Researcher: The target is a DUF427 domain-containing protein from Dikarya: MSCATAKIGKTVLAKTDQWECVEGNVYFPRSSLQDSTGAFSLVKCDASTHCPWKGKASYYDIVIAETETVISEAAWYYEEPYKAAQNIKDYIAFYKNKVDVVVVVE

The starting antibody Fv, numbered sequentially along each chain, is: VH: EVQLLQSGAELVRPGALVKLSCKASGFPVKYMIIHWVKQRPEQGLEWFGWILAEVNLIIYDPKFQGKASITADTSSNTAYLQLSSLTSEDTAVYYCAGYILYDPSKTYWGQGTSVTVSS VL: DVLMTQTPLSLPVSLGDQASISCRSSQSLVDVKGNTLLEWYLQKPGQSPKLLIYKASNRSSGVPDRFSGSGSGTDFTLKISRVEAEDLGVYYCFQGAHLPKTFGGGTKLEIK

This is the structural model for those sequences.
């Protein structure tokens, strides 16, 4: 069974059997976020970037509740992507150098 | 200049309920982590919880869960500690202590609120 | 709960002496970024605690350079190179790495 998981240490951020892969990045549906557990929070930050074909990306910092550790600008999403990227609207991607993203394909 | 100003001393009877305040100035309390610390007379410091109001995250020491209720009101820039079912073991000074999440180099302490539980 | 053991419990000094206070944790205090979440506080009589050292070795803003923190993992030391009268009081170590967060039992720095 195929599965995508995003973690920081022992803290699971997201887990899903349905994701999008775009330019080598895994995009998680928001329903897959494990933020209701109280183990972490996504905190909006002011950073943004622009992609000519995806649109404007917005960013989150990740706060690990146990240690209050901040992982800055660790995740992004497209709230209003251009037409070519509508499949990842509001999905969340994580930088692999800051978050352990693992995909298992059967 | 960030400051935390706590409410005045409380003298209460056993079984009562008290709500202590910790008003921030110089920075929005919403974007601070606010810790609560207890110190019984002539004893050490005991942490029992914190709040980050921006994301509705509240963490308790399990020993204080049910005794303590930590909240914040961002419109008044104030964090609150409610203590219930008071006993003589709750006689202490209660501190709020906070820092700006992205700047751990300085912790801002309130002056403490003395709570005395007497019959 | 992570146990924070401070030694000594009382440290009598003369003004101008070097002072050294030890804190040992029952578990590692390192977070996922590699920071050591150990703090040192000074509490003078009738006052709130004041942060001296954060992340084991960094002086908080406005803290004199005669204070230094060292250590990693489970063993930590606070040193005062030349004790001044304003340094007298109770010193606490504090760990922020594990819930519930815990203080050491305190070390009273006092005049001989």
């Amino acid at each position: 069974m195929s599965c995508a998981t995003a973690k920081i240490g022992k803290t699971v951020l997201a887990k899903t059997d349905q994701w999008e892969c775009v330019e080598g990045n895994v995009y998680f549906p928001r329903s897959s976020l494990q933020d209701s557990t109280g183990a972490f929070s996504l905190v909006k930050c002011d950073a943004s970037t622009h992609c000519p074909w995806k649109g404007k990306a917005s960013y989150y910092d990740i706060v690990i509740a146990e240690t209050e550790t901040v992982i800055s600008e660790a995740a992004w999403y497209y709230e209003e992507p251009y037409k070519a990227a509508q499949n990842i609207k509001d999905y969340i991607a994580f930088y692999k150098n800051k978050v352990d993203v693992v995909v298992v394909v059967e | 200049e960030v400051q935390l100003l706590q409410s005045g001393a409380e003298l209460v009877r056993p079984g009562a309920l008290v709500k202590l305040s910790c008003k921030a100035s110089g920075f929005p309390v919403k974007y601070m982590i606010i810790h609560w610390v207890k110190q019984r007379p002539e004893q050490g410091l005991e942490w029992f919880g914190w709040i980050l109001a921006e994301v509705n995250l509240i963490i308790y020491d399990p020993k204080f869960q049910g005794k303590a209720s930590i909240t914040a009101d961002t419109s008044s820039n104030t964090a609150y500690l409610q203590l219930s079912s008071l006993t003589s073991e709750d006689t202490a000074v209660y501190y709020c202590a906070g820092y700006i999440l992205y700047d751990p180099s300085k912790t801002y302490w309130g002056q403490g609120t003395s709570v005395t539980v007497s019959s | 709960d992570v146990l924070m053991t401070q030694t000594p419990l009382s440290l009598p000094v003369s003004l101008g002496d070097q002072a050294s206070i030890s804190c040992r944790s029952s578990q590692s205090l390192v977070d996922v970024k590699g920071n050591t979440l150990l703090e040192w506080y000074l509490q003078k009589p009738g006052q709130s605690p004041k942060l001296l050292i954060y992340k084991a070795s960094n002086r908080s803003s406005g803290v004199p350079d005669r204070f230094s923190g060292s250590g990693s993992g489970t063993d930590f030391t606070l040193k005062i190179s030349r004790v001044e009268a304003e340094d007298l009081g109770v010193y606490y170590c504090f760990q922020g790495a594990h819930l519930p967060k815990t203080f050491g039992g305190g070390t009273k720095l006092e005049i001989k």

Modeller: Every structure and binding outcome here is predicted rather than measured.

Researcher: Light-chain L37 rests against target T67. What happens to affinity with L37Y?

Modeller: Predicted affinity falls sharply. Tyrosine keeps that contact and hydrogen-bonds to target T69, while heavy-chain I59 reaches target A65. But light-chain D31 loses target T67 and T69, and light-chain V32 loses target I8, suggesting that the ring displaces its own loop. Leucine stays.

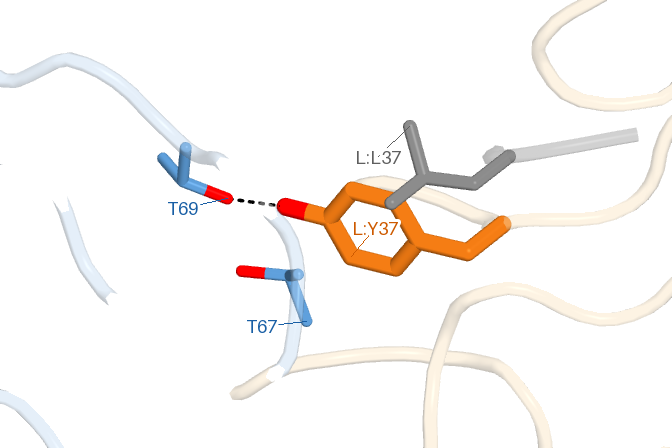
Light-chain L37Y beside target T67 and T69, with the old side chain gray, the new one orange and target residues blue. These views use one predicted model apiece and draw its polar contacts as dashes; the discussion ignores those that don't recur across predictions.

Researcher: Light-chain D31 touches target T67 and hydrogen-bonds to T69. Does D31S make a better or a worse binder?

Modeller: A much worse one in the prediction, so aspartate stays. The candidate cannot be placed reliably on the target, leaving no contacts to explain the drop.

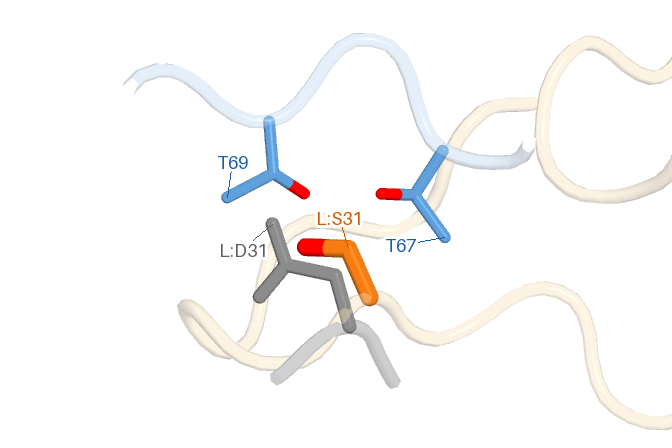
Light-chain D31S with target T67 and T69.

Researcher: Heavy-chain V55 touches target S41 and V43, and light-chain V32 touches target I8. Light-chain K101 hydrogen-bonds to the target's E66 backbone and salt-bridges to E68. Is a candidate combining heavy-chain V55T with light-chain V32I and K101R worse at binding?

Modeller: No, it is predicted to be better, and becomes the working design. Threonine adds a hydrogen bond to target S41, isoleucine shifts to target T69, and arginine keeps lysine's partners. Heavy-chain L52 gains target V63, while light-chain D31 loses its bond to target T69 and light-chain K33 leaves target I71. This comparison cannot credit any single mutation.

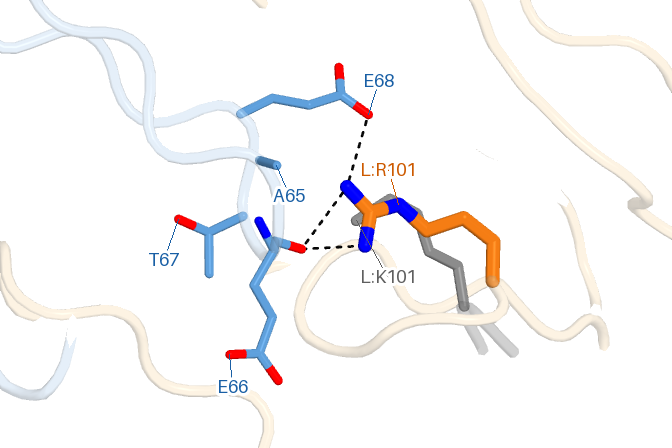
Light-chain K101R with target A65 through E68.

Researcher: Light-chain K33 lies against target T69 and hydrogen-bonds to the V70 backbone. Is K33Y likely to make the binder stickier?

Modeller: Yes, likely stickier by prediction, so it joins the working design. Tyrosine keeps target T69 but gives up the backbone bond, and light-chain D31 loses target T67. A ring may cover that strand better than flexible lysine, though the contacts alone don't explain the gain.

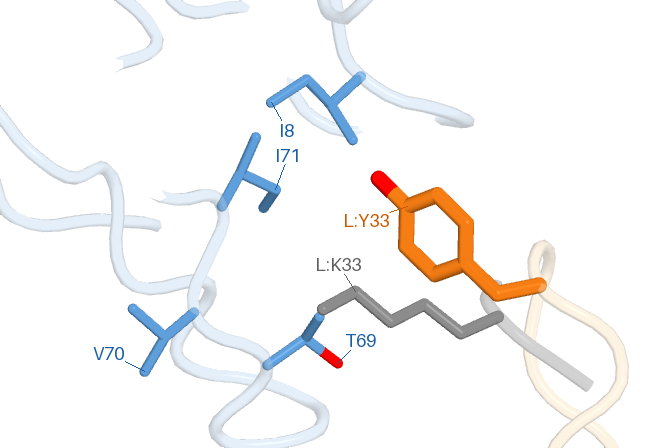
Light-chain K33Y with target I8, T69, V70 and I71.

Researcher: Heavy-chain Y99 now only grazes target E68. What is the expected outcome of Y99R?

Modeller: Binding is expected to improve, and the mutation is kept. Arginine forms a salt bridge with target E68, already paired with light-chain R101. A second positive partner probably suits a carboxylate tucked between the antibody's loops.

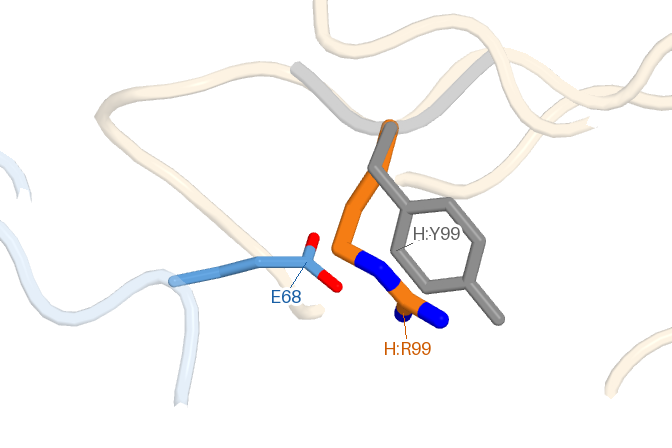
Heavy-chain Y99R with target E68.

Researcher: Heavy-chain I33 also sits against target E68. What does I33K do to affinity?

Modeller: Computed affinity falls steeply, so isoleucine stays. No dependable bound structure emerges. Lysine might crowd a site that already holds two arginines, but that is conjecture.

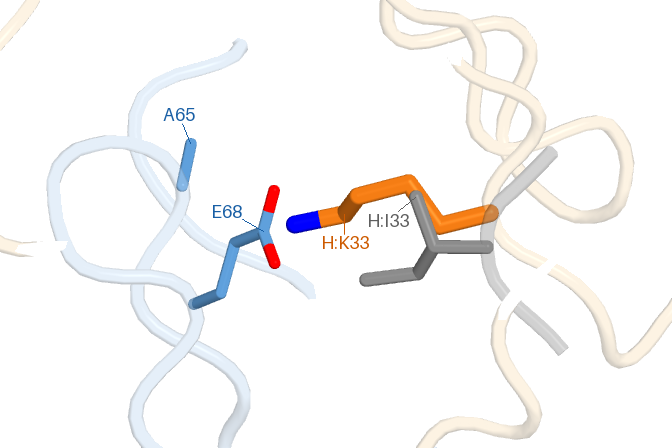
Heavy-chain I33K with target A65 and E68.

Researcher: At that same contact with target E68, does heavy-chain I33N make a better or a worse binder?

Modeller: A worse binder, as modelled, and it is dropped. Asparagine still touches target E68 and even hydrogen-bonds to it. This position seems to prefer isoleucine's nonpolar shape, and the new bond may not repay the cost of stripping water from an amide.

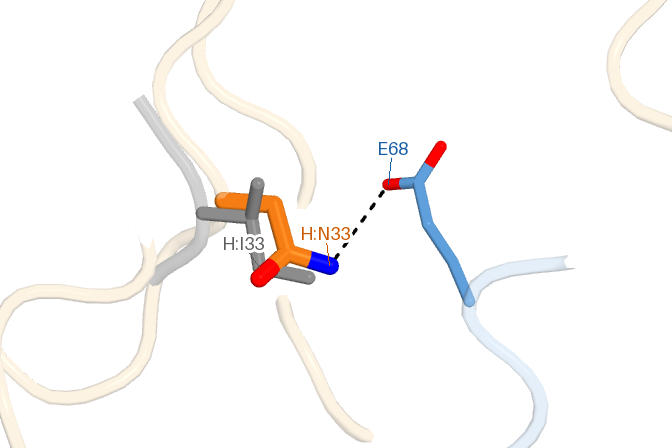
Heavy-chain I33N with target E68.

Researcher: Light-chain R101 hydrogen-bonds to the target backbone at A65 and E66 and salt-bridges to E68. Does the R101N candidate bind worse than the working design?

Modeller: Yes, predicted binding is worse, so arginine remains. Asparagine only brushes target E66 and E68. It is neutral and probably too short to reach the backbone.

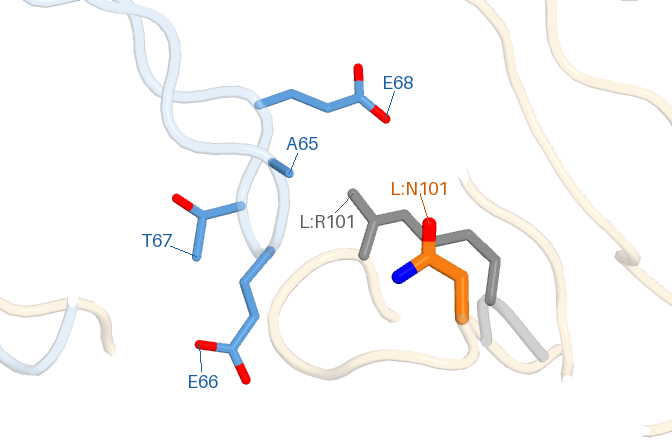
Light-chain R101N with target A65 through E68.

Researcher: Heavy-chain L101 nestles against target V63 and V70. Is L101F likely to make the binder stickier?

Modeller: No, it is expected to be far less sticky, and leucine stays. Phenylalanine loses target V63 and scarcely meets V70. Both side chains are hydrophobic, so the likely problem is fitting a flat ring against these two valines.

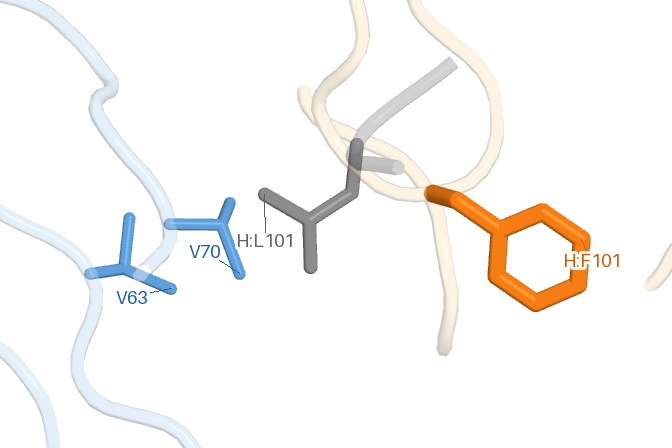
Heavy-chain L101F with target V63 and V70.

Researcher: Heavy-chain T55 touches target S41 and V43, with a hydrogen bond to the serine. Give the expected outcome of T55L.

Modeller: Binding is expected to be badly impaired, so threonine is retained. The candidate has no trustworthy bound arrangement. Leucine removes the hydroxyl and adds bulk, and either could matter.

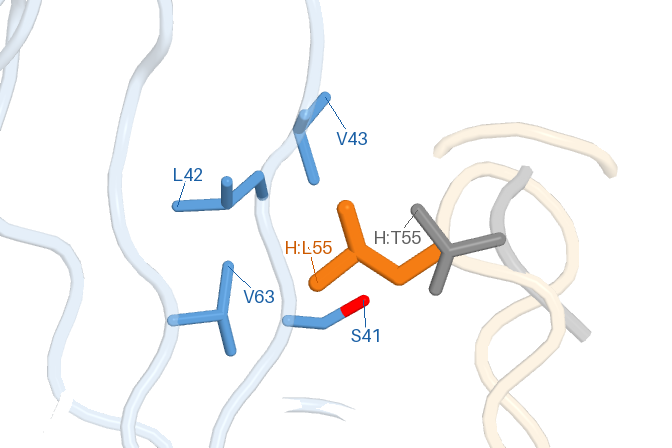
Heavy-chain T55L laid onto the earlier design's pose, with target S41, L42, V43 and V63.

Researcher: Light-chain G96 makes only glancing contact with target E66 and T67. What happens to affinity with G96S?

Modeller: Predicted affinity holds about steady, and the working design keeps glycine. Serine is just as marginal a contact, so a small side chain appears to fit without contributing.

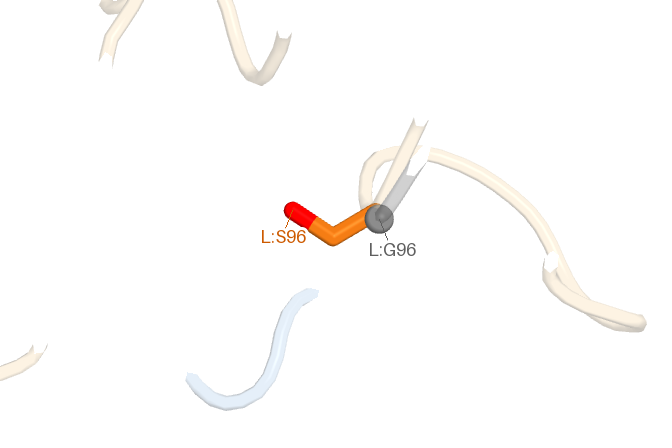
Light-chain G96S, with no target residue close enough to draw.

Researcher: Heavy-chain L57 touches target G38 and S41, light-chain Y33 touches target T69, and light-chain L99 touches target E66. Do heavy-chain L57M and light-chain Y33Q and L99Y together make a better or a worse binder?

Modeller: A far worse one by prediction, so none is kept. Methionine spreads over target F40, S41, V63 and A65. The new tyrosine touches target A65 and E66 and bonds to the A65 backbone, which light-chain R101 releases. Glutamine only skims target T69 and I71. Heavy-chain W50 gains a bond to target E68, and light-chain D31 regains target T67. Losing the ring at light-chain 33 may outweigh these additions, but the mutations' effects cannot be separated.

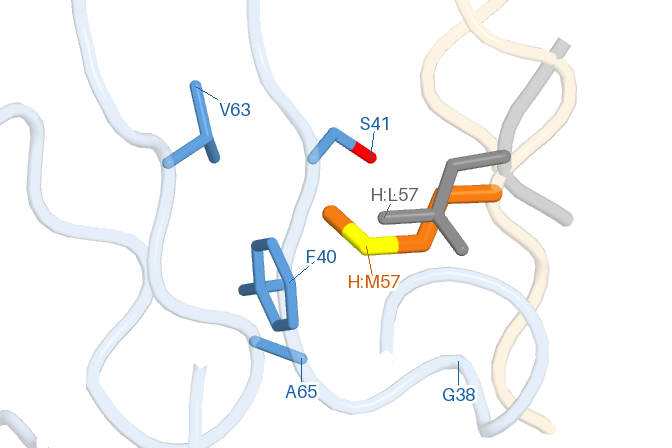
Heavy-chain L57M with target G38, F40, S41, V63 and A65.

Researcher: Is heavy-chain L57R alone, replacing the leucine against target G38 and S41, likely to make the binder stickier?

Modeller: No, it is modelled as much less sticky, and leucine stays. Arginine keeps target G38 and bonds to the D35 backbone, but heavy-chain T55 loses its hydrogen bond to target S41. Disturbing that neighbour plausibly costs more than the new bond provides.

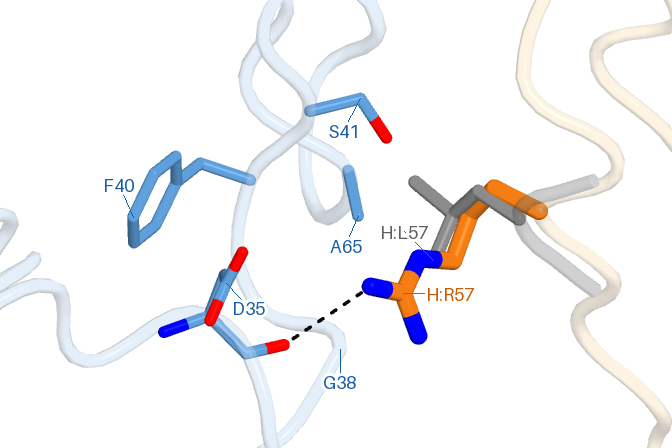
Heavy-chain L57R with target D35, G38, F40, S41 and A65.

Researcher: Light-chain R101 holds target E68 and the backbone of A65 and E66. Is the R101H candidate worse at binding?

Modeller: Yes, it is computed to be worse and is set aside. Histidine keeps only the bond to target E66, although heavy-chain W50 gains one to target E68. As with asparagine, less reach and charge probably explain it, since histidine is mostly neutral.

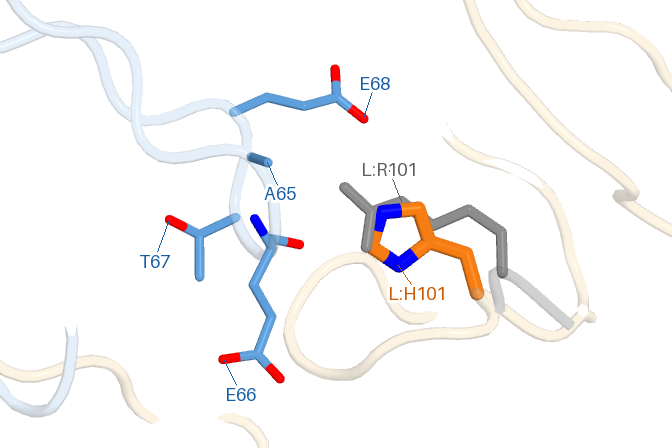
Light-chain R101H with target A65 through E68.

Researcher: Heavy-chain H35 hydrogen-bonds to target E68, heavy-chain W50 covers target A65 and E68, and heavy-chain L101 meets target V63 and V70. What is expected from H35K, W50G and L101W together?

Modeller: Severely impaired binding is expected, and all three are discarded. With no reliable placement, the cause is uncertain. Glycine may leave a cavity, lysine may add excess charge, and tryptophan may share phenylalanine's trouble at heavy-chain 101.

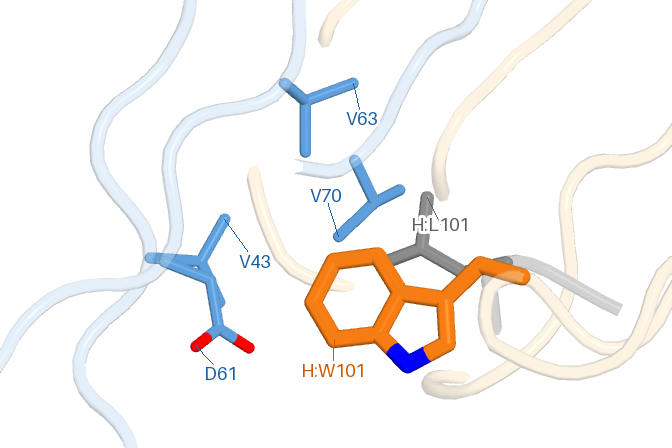
Heavy-chain L101W with target V43, D61, V63 and V70.

Researcher: Heavy-chain W50 contacts target A65 and E68, while light-chain L37 and L99 contact target T67 and E66 respectively. What happens to affinity with heavy-chain W50F plus light-chain L37H and L99V?

Modeller: Modelled affinity stays about level, and the working design is unchanged. Phenylalanine and histidine preserve the old contacts, valine hardly reaches target E66, and heavy-chain L57 picks up target A65. These positions seem to allow some variation, though gains and losses could be cancelling.

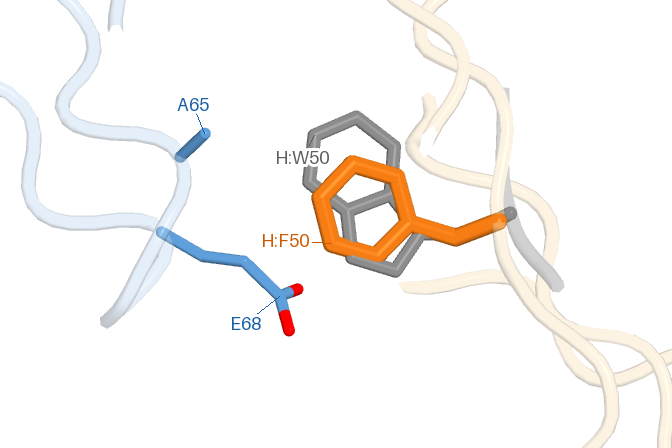
Heavy-chain W50F with target A65 and E68.

Researcher: Heavy-chain I33 leans on target E68, light-chain G96 grazes target E66 and T67, and light-chain L99 meets target E66. Does heavy-chain I33L with light-chain G96R and L99F make a better or a worse binder?

Modeller: A worse binder is predicted, so none carries forward. Leucine keeps target E68, phenylalanine touches target A65 and E66, and arginine bonds to the target's T67 backbone and salt-bridges to E68. Heavy-chain W50, however, stops resting against that glutamate. Crowding is plausible, but no one mutation can be blamed.

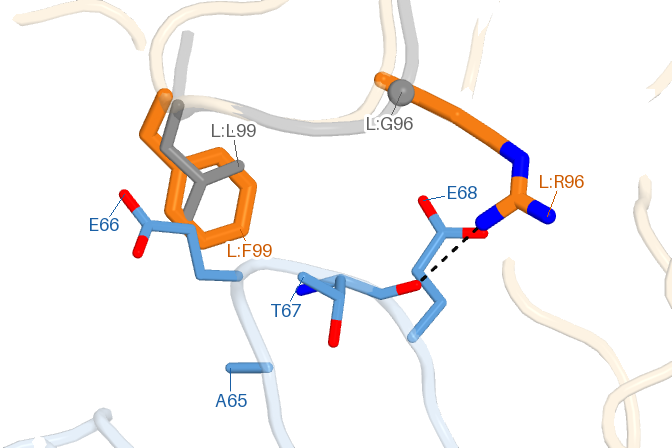
Light-chain L99F and G96R with target A65 through E68.

Researcher: Heavy-chain T55 hydrogen-bonds to target S41 and touches both S41 and V43. Does restoring valine with T55V make binding worse?

Modeller: Yes, far worse in the prediction, so threonine stays. Valine touches the same residues but cannot make the hydrogen bond. Because the two side chains are nearly the same shape, this points to the hydroxyl as important in the working design.

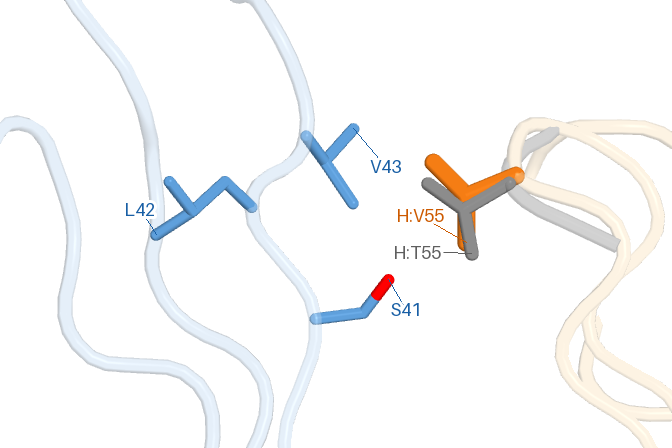
Heavy-chain T55V with target S41, L42 and V43.

Researcher: Which design is best overall?

Modeller: The one carrying heavy-chain V55T and Y99R with light-chain V32I, K33Y and K101R. It has a confidently modelled interface and is predicted to bind far better than the start: VH: EVQLLQSGAELVRPGALVKLSCKASGFPVKYMIIHWVKQRPEQGLEWFGWILAETNLIIYDPKFQGKASITADTSSNTAYLQLSSLTSEDTAVYYCAGRILYDPSKTYWGQGTSVTVSS VL: DVLMTQTPLSLPVSLGDQASISCRSSQSLVDIYGNTLLEWYLQKPGQSPKLLIYKASNRSSGVPDRFSGSGSGTDFTLKISRVEAEDLGVYYCFQGAHLPRTFGGGTKLEIK

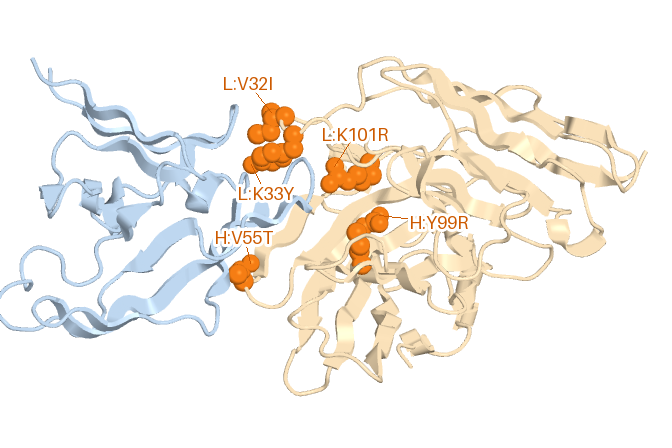
The whole final complex, with the target pale blue, the binder pale orange and side chains that differ from the start as orange spheres.

Researcher: What does this target want from a binder?

Modeller: The predictions favor arginines at heavy-chain 99 and light-chain 101 around target E68, with the latter also gripping the target backbone at A65 and E66. That site is completed by nonpolar heavy-chain I33, hydrogen-bonding heavy-chain H35 and an aromatic ring at heavy-chain 50.

Along the target's strands, they favor a compact hydroxyl-bearing threonine at heavy-chain 55 for target S41, with heavy-chain L57 alongside, leucine at heavy-chain 101 for target V63 and V70, and tyrosine at light-chain 33 over target T69. Heavy-chain Y102 also contacts target D61 and V70, though no candidate tests it.

They disfavor large rings at heavy-chain 101, tyrosine at light-chain 37, serine at light-chain 31, polar replacements at heavy-chain 33, purely nonpolar ones at heavy-chain 55, arginine at heavy-chain 57 and shorter, neutral side chains at light-chain 101. An added hydrogen bond or salt bridge is not enough in itself, since several candidates gain one and still lose predicted affinity.